The starting design was a 68-residue minibinder, modelled with its strands lying against the helices and an adjoining strand region of the target, an Rhs family protein from Gammaproteobacteria. All structures and binding effects were computed by a model rather than measured.

Target sequence: MVSGANGGSRALQVLPEFTNGRKAFEHYAKHSKGVVLGKKGNVKAKPGGADVPEFASYDAYVGAASSFWSPSARKGILEGTRADGSILRFEPSTGYFGVMRNGKISTFFRPDGDGLKYFKDQL

Starting design: MKIIIANALVYDKKGKKIVRLKNPEVVEEKNGYYIAKDKDGNEYDVMPMDDSPKPTYVGLPIKKVIVQ

A model of the two together, with the target as the first chain:
């Protein structure tokens, strides 16, 4: 499997995805649109609102979440591993935080307040 | 694959239903979600609320161009 870290060919790039489309959509709704999609059609506002409203569509959100794990990711990204094998990344320059487990994206967003503290607390 | 969406309930950032789309045009389908368009050209990311054969969909507005 070839990582798409280079700048030459995106056709060979394999980036992680969310476990399935429903989970991806639920995370997009919550973090980009500020909407929590509950079971049986329950819908409510996310407390505090959207934390990454700059990703205005599903494609933009999921693309950003996947690109966060690019091998060519920007300098200064911090990474840690939980005891359960989850891999966490935090980018201080943007405040972006992401979690990957078993090769699949669990979440992607900007924590409220002190993002570095949040990142350390999740390890 | 061609899909027919009978109803999509569109929500705003306050969790309030703001639009009900009846039989919107499906303009794109990707991995279990869709892009639907209303008659005014507004676009929405939509996903089925459940796994039933004829689900109601949940919709979220995305950036769009209004043609007048």
């Amino acid at each position: 499997m070839v990582s798409g870290a280079n700048g030459g060919s995106r056709a060979l790039q394999v980036l992680p995805e969310f476990t399935n489309g429903r989970k991806a959509f639920e995370h997009y709704a919550k973090h980009s649109k500020g909407v929590v999609l509950g079971k049986k059609g329950n819908v409510k506002a996310k407390p505090g609102g959207a934390d990454v409203p700059e990703f205005a569509s599903y494609d933009a959100y999921v693309g950003a979440a996947s690109s966060f794990w690019s091998p060519s990711a920007r300098k200064g990204i911090l990474e840690g591993t939980r005891a359960d094998g989850s891999i966490l990344r935090f980018e201080p320059s943007t405040g972006y935080f992401g979690v990957m487990r078993n090769g699949k994206i669990s979440t992607f967003f900007r924590p409220d307040g002190d993002g570095l503290k949040y990142f350390k607390d999740q390890l | 694959m061609k899909i027919i969406i009978a109803n999509a309930l569109v929500y705003d950032k306050k969790g309030k239903k703001i639009v009900r789309l009846k039989n919107p045009e499906v303009v794109e389908e990707k991995n279990g979600y869709y892009i639907a368009k209303d008659k005014d050209g507004n676009e929405y990311d939509v996903m089925p609320m459940d796994d039933s054969p004829k689900p109601t969909y949940v919709g979220l507005p995305i950036k769009k161009v209004i043609v007048q």

The binder's Leu60 sat among target Phe25, Tyr28, Ala29, Lys33 and Val35, its Val58 rested on target Leu37, and its Met47 lay against target Arg22 and Phe25. Nearby, binder Asp45 hydrogen-bonded to the target's Tyr28 and Tyr58 backbone, while binder Lys30 formed a salt bridge with target Asp59. Each set of edits was made to the best binder so far, called the reference, beginning with this one.

## Design 1: D45I, P48Q and D50E

D45I replaced the aspartate bonded to target Tyr28 and Tyr58, P48Q a proline whose backbone bonded to target Arg22, and D50E a residue with no lasting contact. Computed binding was essentially unchanged, and the reference was kept. The binder adopted a different pose, with Ile45 against target Phe25, Leu37 and Val43, Gln48 bonded backbone to backbone with target Tyr58, and Glu50 near the like-charged target Asp59. The new packing may have offset the lost hydrogen bonds.

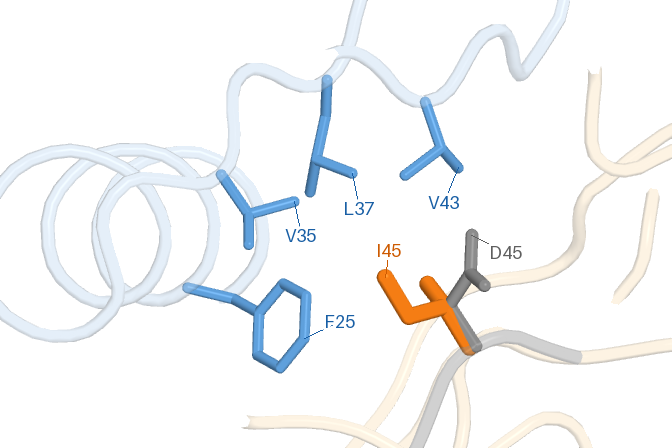
D45I with target Phe25, Val35, Leu37 and Val43 in blue, the old side chain in gray and the new in orange, with the old binder overlaid on the new pose. Only one of the repeated predictions is pictured each time, with dashes for its possible hydrogen bonds; some don't hold up in repeat predictions, and the text doesn't count them.

## Design 2: D45W

D45W put a bulky ring where the aspartate had met target Phe25, Tyr28 and Tyr58. The design was predicted to bind far worse. In a shifted pose, Trp45 touched target Phe25, Ala29, Val35, Val36, Leu37 and Val43, but the aspartate's hydrogen bonds and the binder's links to target Asp59 were gone. Broader nonpolar contact apparently could not replace them.

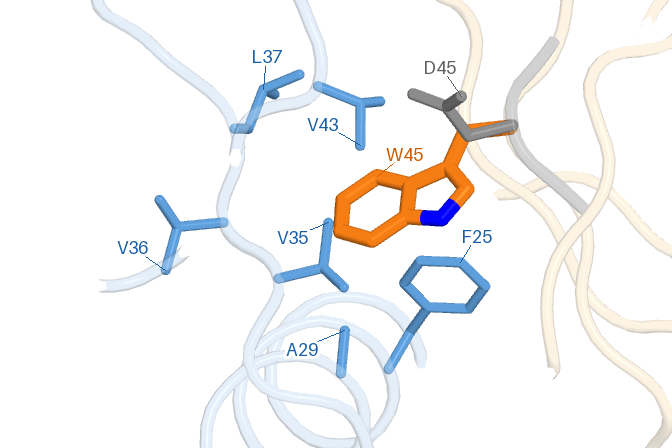
D45W with target Phe25, Ala29, Val35, Leu37 and Val43, the old binder overlaid on the new pose.

## Design 3: V58D

V58D introduced a charge where valine had rested on target Leu37. Computed binding fell sharply, and the binder could not be placed reliably. A carboxylate probably paid too much to shed its water against this nonpolar surface.

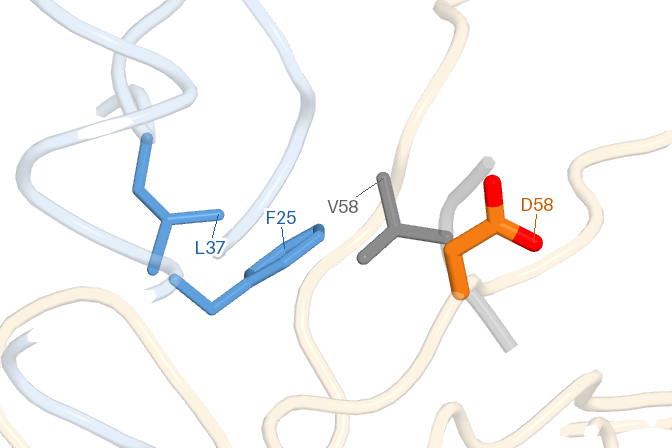
V58D beside target Phe25 and Leu37.

## Design 4: N23D, P24L and T56I

N23D, P24L and T56I changed three binder residues that had no consistent contact with the target. This design outperformed the reference in silico and took its place. Ile56 now leaned on target Lys40, while Asp23 and Leu24 stayed clear. The pose shifted, bringing binder Leu9 onto target Val35, binder Ile18 onto target Val43, and the binder's Asp50 backbone into a bond with target Arg22. Isoleucine may have suited the lysine's hydrocarbon stem, but no edit's contribution was isolated.

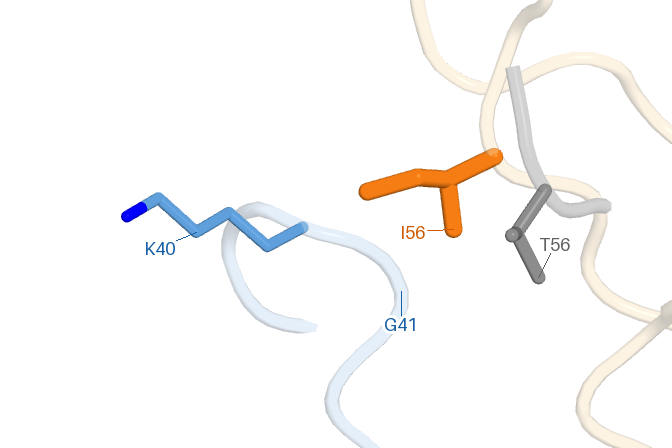
T56I next to target Lys40 and Gly41.

## Design 5: D45A

D45A trimmed away the carboxylate that bonded to the target's Tyr28 and Tyr58 backbone. The predicted loss was large. The binder settled in a different pose, where Ala45 only grazed target Phe25. All three replacements of Asp45 had moved the binder, suggesting that its hydrogen bonds set the orientation.

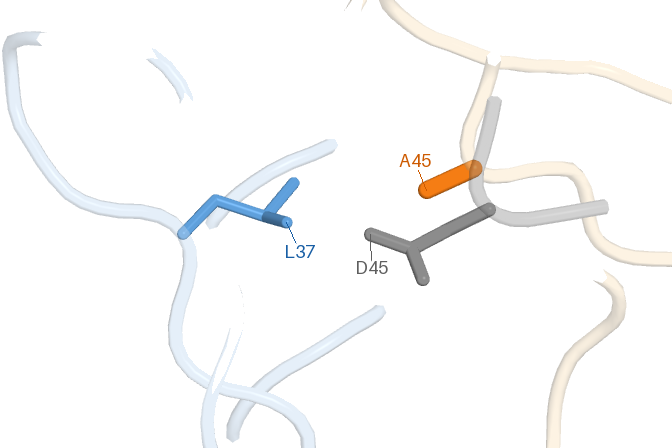
D45A near target Leu37, the old binder overlaid on the new pose.

## Design 6: D50N

D50N neutralized a loop residue whose backbone bonded to target Arg22. Computed binding went up, and the edit was carried forward. Asn50 only brushed that arginine in this model, so the contacts did not explain the gain.

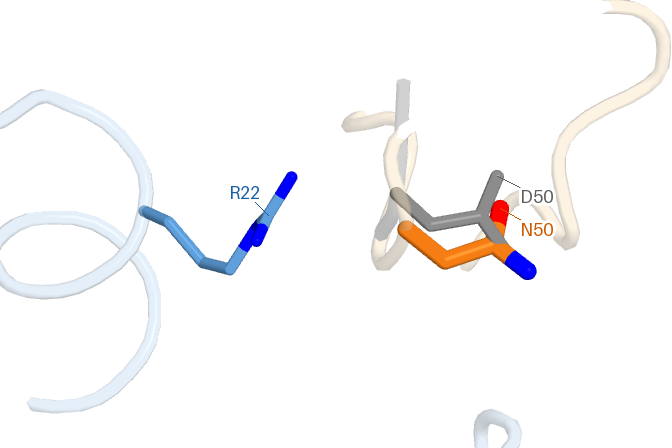
D50N beside target Arg22.

## Design 7: K30R, N50T and L60G

K30R altered the salt-bridge partner of target Asp59, N50T a light contact with target Arg22, and L60G the leucine nestled among target Phe25, Tyr28, Ala29 and Lys33. Together the edits were expected to hurt greatly, and no dependable pose emerged. Removing the leucine side chain was a plausible cause, though the other edits could have contributed.

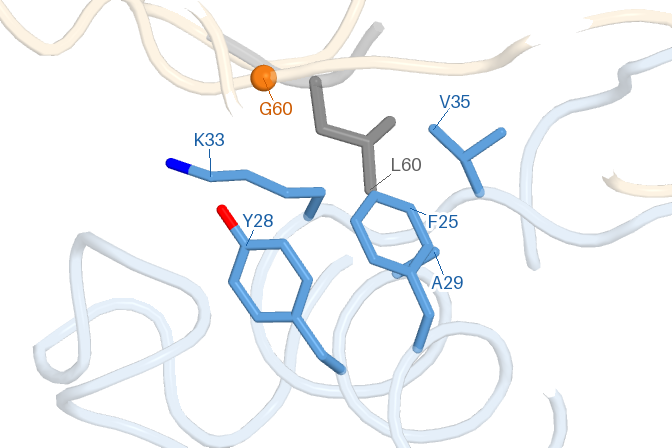
L60G among target Phe25, Tyr28, Ala29, Lys33 and Val35.

## Design 8: L60D

L60D placed an acid in the leucine's seat against target Phe25, Tyr28, Ala29 and Lys33. The design underperformed badly in silico. Its placement was again uncertain, which suggested that this site needed a nonpolar side chain despite the nearby lysine.

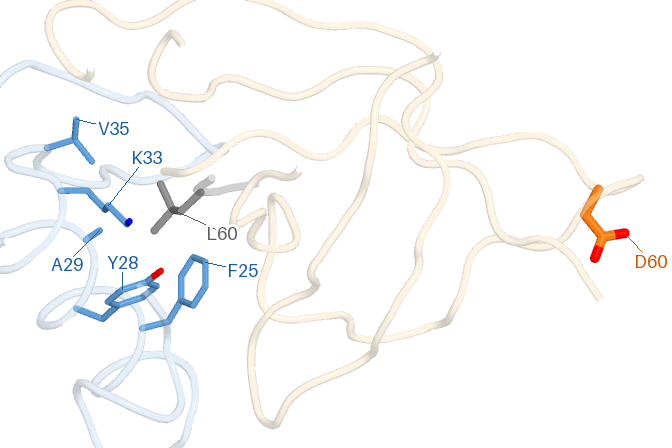
L60D with target Phe25, Tyr28, Ala29, Lys33 and Val35, the variant overlaid on the earlier pose.

## Design 9: K16E

K16E reversed the charge of a lysine lying along target Gly34 and Val35. Predicted binding dropped steeply. Glu16 made no lasting contact, although the binder's Met49 backbone gained a bond to target Arg22. The shorter, acidic side chain may have been unable to reproduce the lysine's packing.

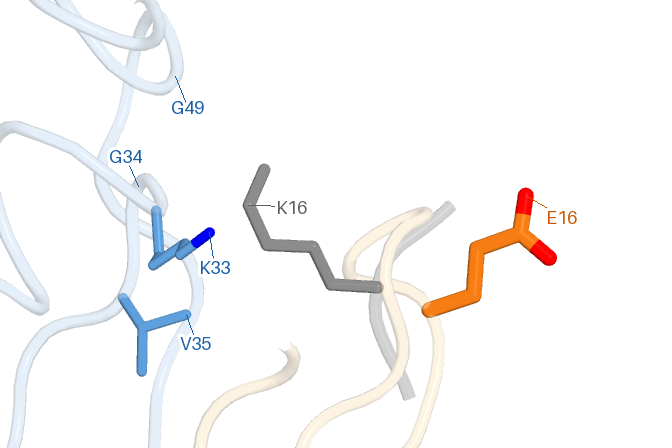
K16E near target Lys33, Gly34, Val35 and Gly49.

## Design 10: Y33E

Y33E replaced a ring that leaned on target Tyr58 and hydrogen-bonded to target Asp59. The result was a large predicted loss. Glu33 still reached the tyrosine but sat close to the aspartate, making charge repulsion a likely cause. Binder Leu9 and Lys16 also left target Val35.

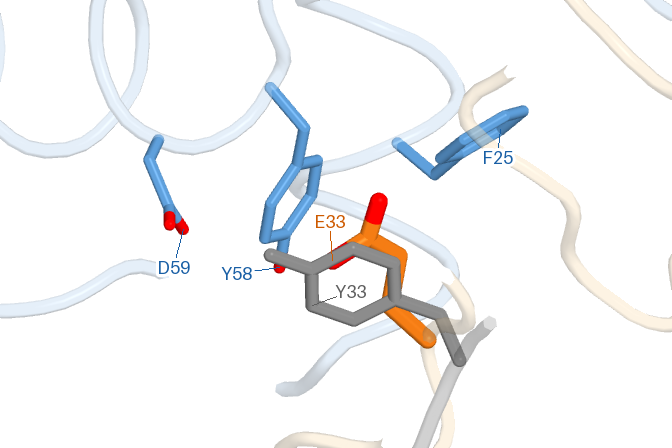
Y33E with target Phe25, Tyr58 and Asp59.

## Design 11: L21R

L21R changed a strand residue that had no stable partner on the target. The design was predicted to bind better and became the reference. Arg21 found no partner either, but binder Asn7 gained a hydrogen bond to the target's Gly41 backbone. Binder Lys17 took over from Lys16 on target Gly34 and Val35, and binder Ile18 left target Val43. The benefit was presumably indirect.

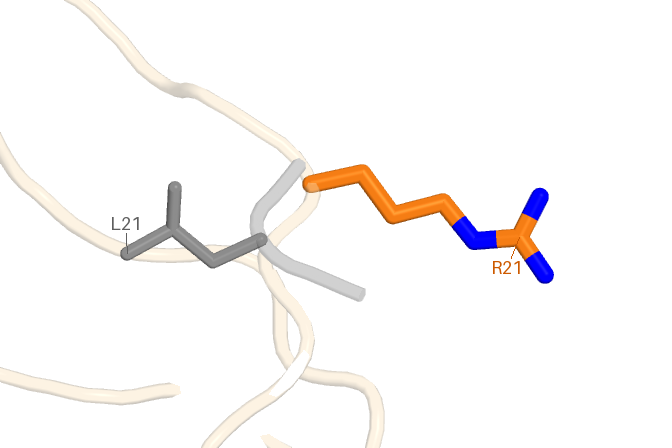
L21R, with no target residue close enough to draw.

## Design 12: K17Q, Y33M and I56L

K17Q, Y33M and I56L each changed a contact, the first with target Gly34, Val35 and Ala45, the second with target Tyr58 and the third with target Lys40. Computed binding went far down. Gln17 disengaged and Leu56 merely skimmed target Gly41, while Met33 touched target Phe25 and Tyr58. The binder's Ile62 backbone also lost its bond to target Lys33. These losses may have added up, but could not be pinned on one edit.

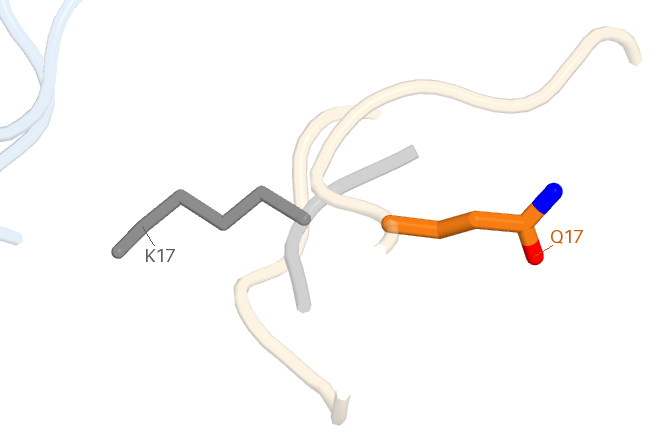
K17Q, the old binder overlaid on the new pose, with no target residue near enough to show.

## Design 13: N7H

N7H exchanged the asparagine bonded to the target's Gly41 backbone for histidine. The edit was expected to hurt substantially. His7 made no consistent contact, and binder Leu9 and Lys17 came off target Val35 as other contacts formed. The ring probably could not match the amide's hydrogen-bonding geometry.

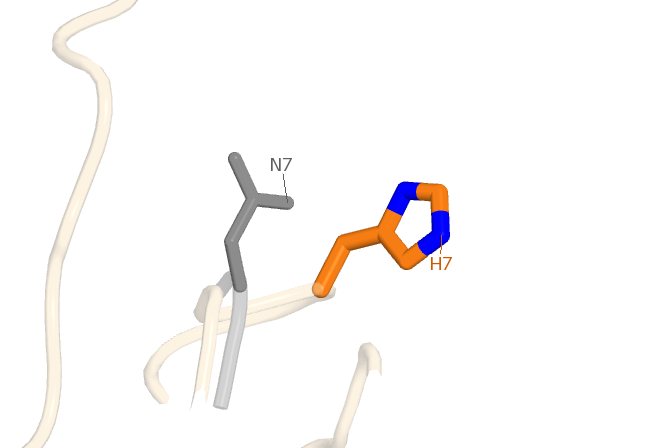
N7H, the old binder overlaid on the new pose, with no target residue in drawing range.

## Design 14: V58I

V58I added one carbon to a valine fitted among target Phe25, Leu37, Gly41 and Val43. The design underperformed in silico. Ile58 kept these contacts except for target Val43. Taken with V58D, this suggested a site selective for size as well as nonpolar character.

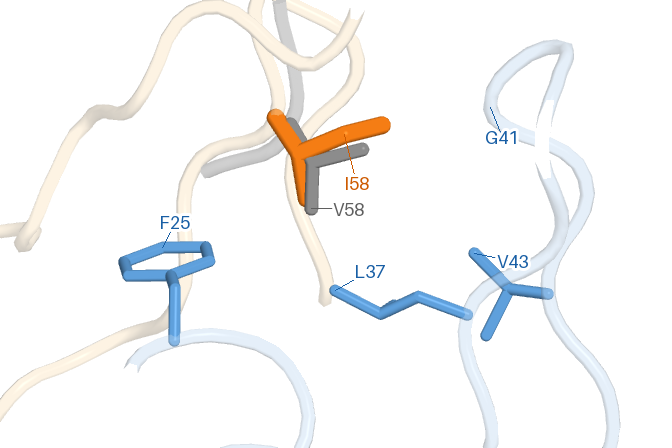
V58I among target Phe25, Leu37, Gly41 and Val43.

## Design 15: Y33F, N50L and L60M

Y33F changed the ring on target Tyr58, N50L a residue whose backbone now bonded to target Arg22, and L60M the leucine on target Phe25, Tyr28, Ala29 and Lys33. A large predicted loss followed. Phe33 and Met60 kept their predecessors' partners, with Met60 adding target Val35, but Leu50 met target Lys39 instead. Binder Asn7 lost its bond to target Gly41. The missing hydrogen bonds may have mattered, though the edits' effects could not be separated.

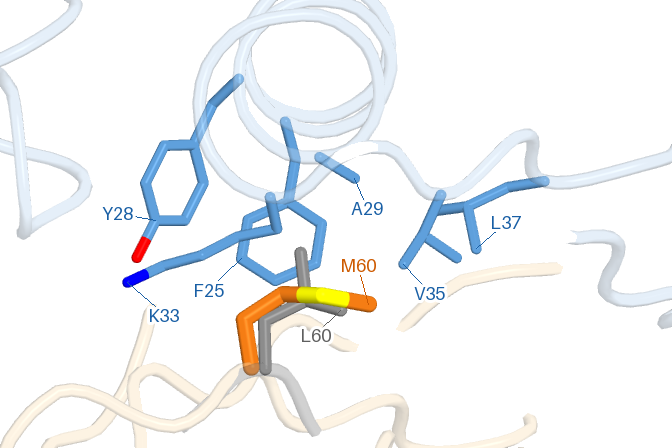
L60M with target Phe25, Tyr28, Ala29, Lys33, Val35 and Leu37.

## Design 16: V26I

V26I enlarged a strand residue that made no regular contact with the target. The design was predicted to bind much worse. Ile26 also stayed clear, yet binder Asn7, Leu9 and Lys17 lost contacts with target Gly41, Val35 and Gly34, respectively. An indirect change in seating seemed likely, although its cause was unclear.

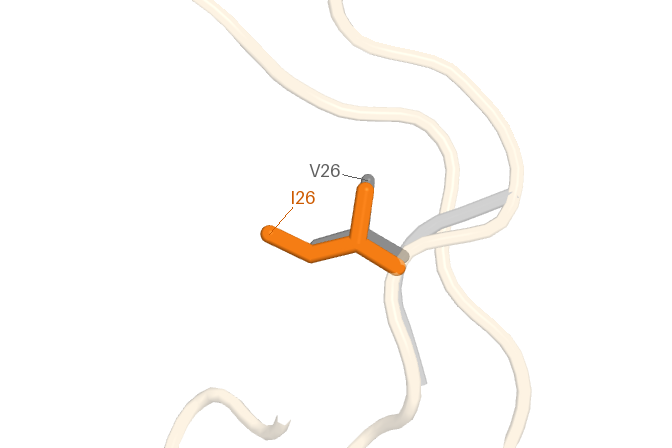
V26I, with no target residue near enough to appear.

## Design 17: V19F

V19F put an aromatic ring where valine had touched target Val43. Computed binding declined markedly. Phe19 reached target Val35 as well, but binder Asn7 and Val58 both parted from target Gly41. The extra bulk may have pushed this edge of the interface apart.

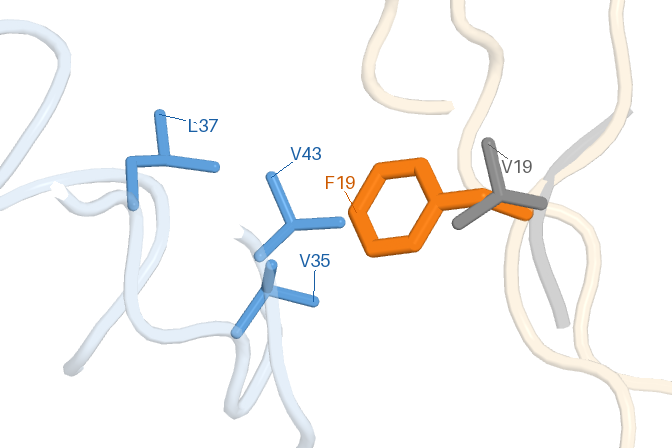
V19F against target Val35, Leu37 and Val43.

## Design 18: Y11F

Y11F removed the hydroxyl from a tyrosine in glancing contact with target Lys33. Predicted binding stayed about level, and the reference was retained. Phe11 had no persistent contact, consistent with a hydroxyl that had contributed little.

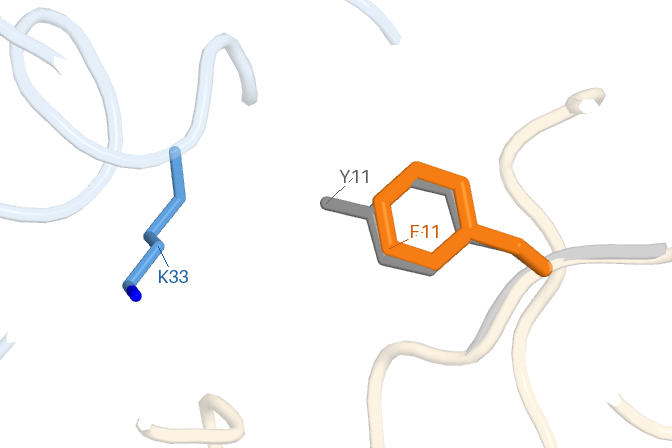
Y11F near target Lys33.

## Design 19: M47D

M47D substituted an acid for the methionine spanning target Gly21, Phe25 and Tyr58. The design underperformed by a wide margin in silico, with no trustworthy pose. A short, charged side chain was probably a poor match for the two aromatic rings.

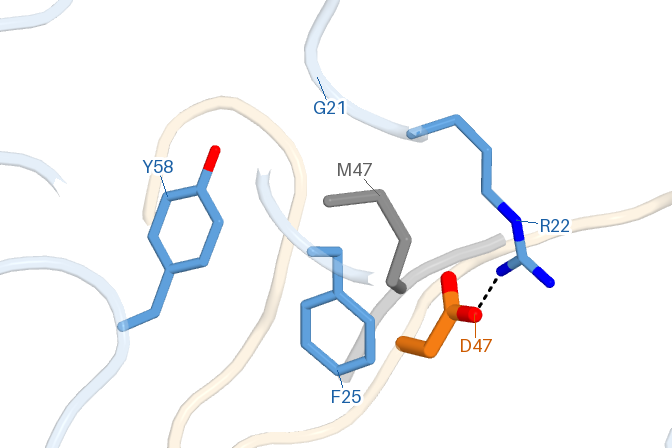
M47D with target Gly21, Arg22, Phe25 and Tyr58.

## The final design

Design 11 was the best overall. It carried L21R, N23D, P24L, D50N and T56I, and was predicted to bind far better than the starting design.

Final sequence: MKIIIANALVYDKKGKKIVRRKDLEVVEEKNGYYIAKDKDGNEYDVMPMNDSPKPIYVGLPIKKVIVQ

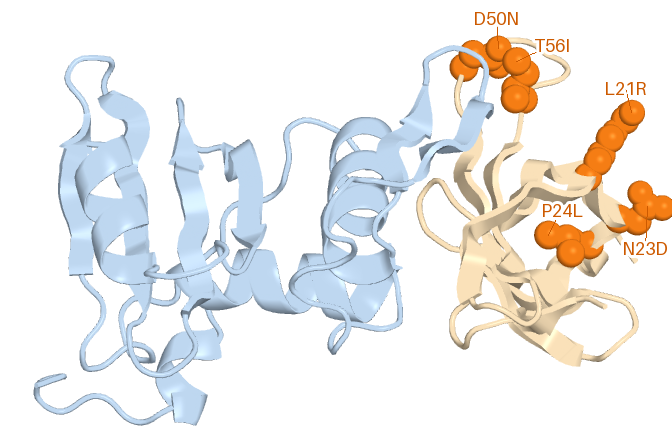
The final complex, with the target in pale blue, the binder in pale orange and the side chains that differ from the start as orange spheres.

The predictions favored a nonpolar core around target Phe25, made of binder Met47, Val58 and Leu60. Aspartate at any of these positions brought a large predicted loss, and even isoleucine fared worse than valine at 58. Beside the core, they favored binder Asp45 bonded to the target's Tyr28 and Tyr58 backbone, and binder Tyr33 against target Tyr58, where an acid would face target Asp59.

At the rim, the favored binder had Asn7 bonded to target Gly41, a compact Val19 on target Val43 and a lysine along target Gly34 and Val35. It had a neutral Asn50 near target Arg22, and Ile56 on target Lys40, although the isoleucine was never tested alone. Positions without direct contacts also mattered, with arginine preferred to leucine at binder position 21 and valine to isoleucine at 26. Above all, the predictions disfavored acids on the target's nonpolar patch or beside its Asp59, and bulk that added contact at the expense of well-placed hydrogen bonds.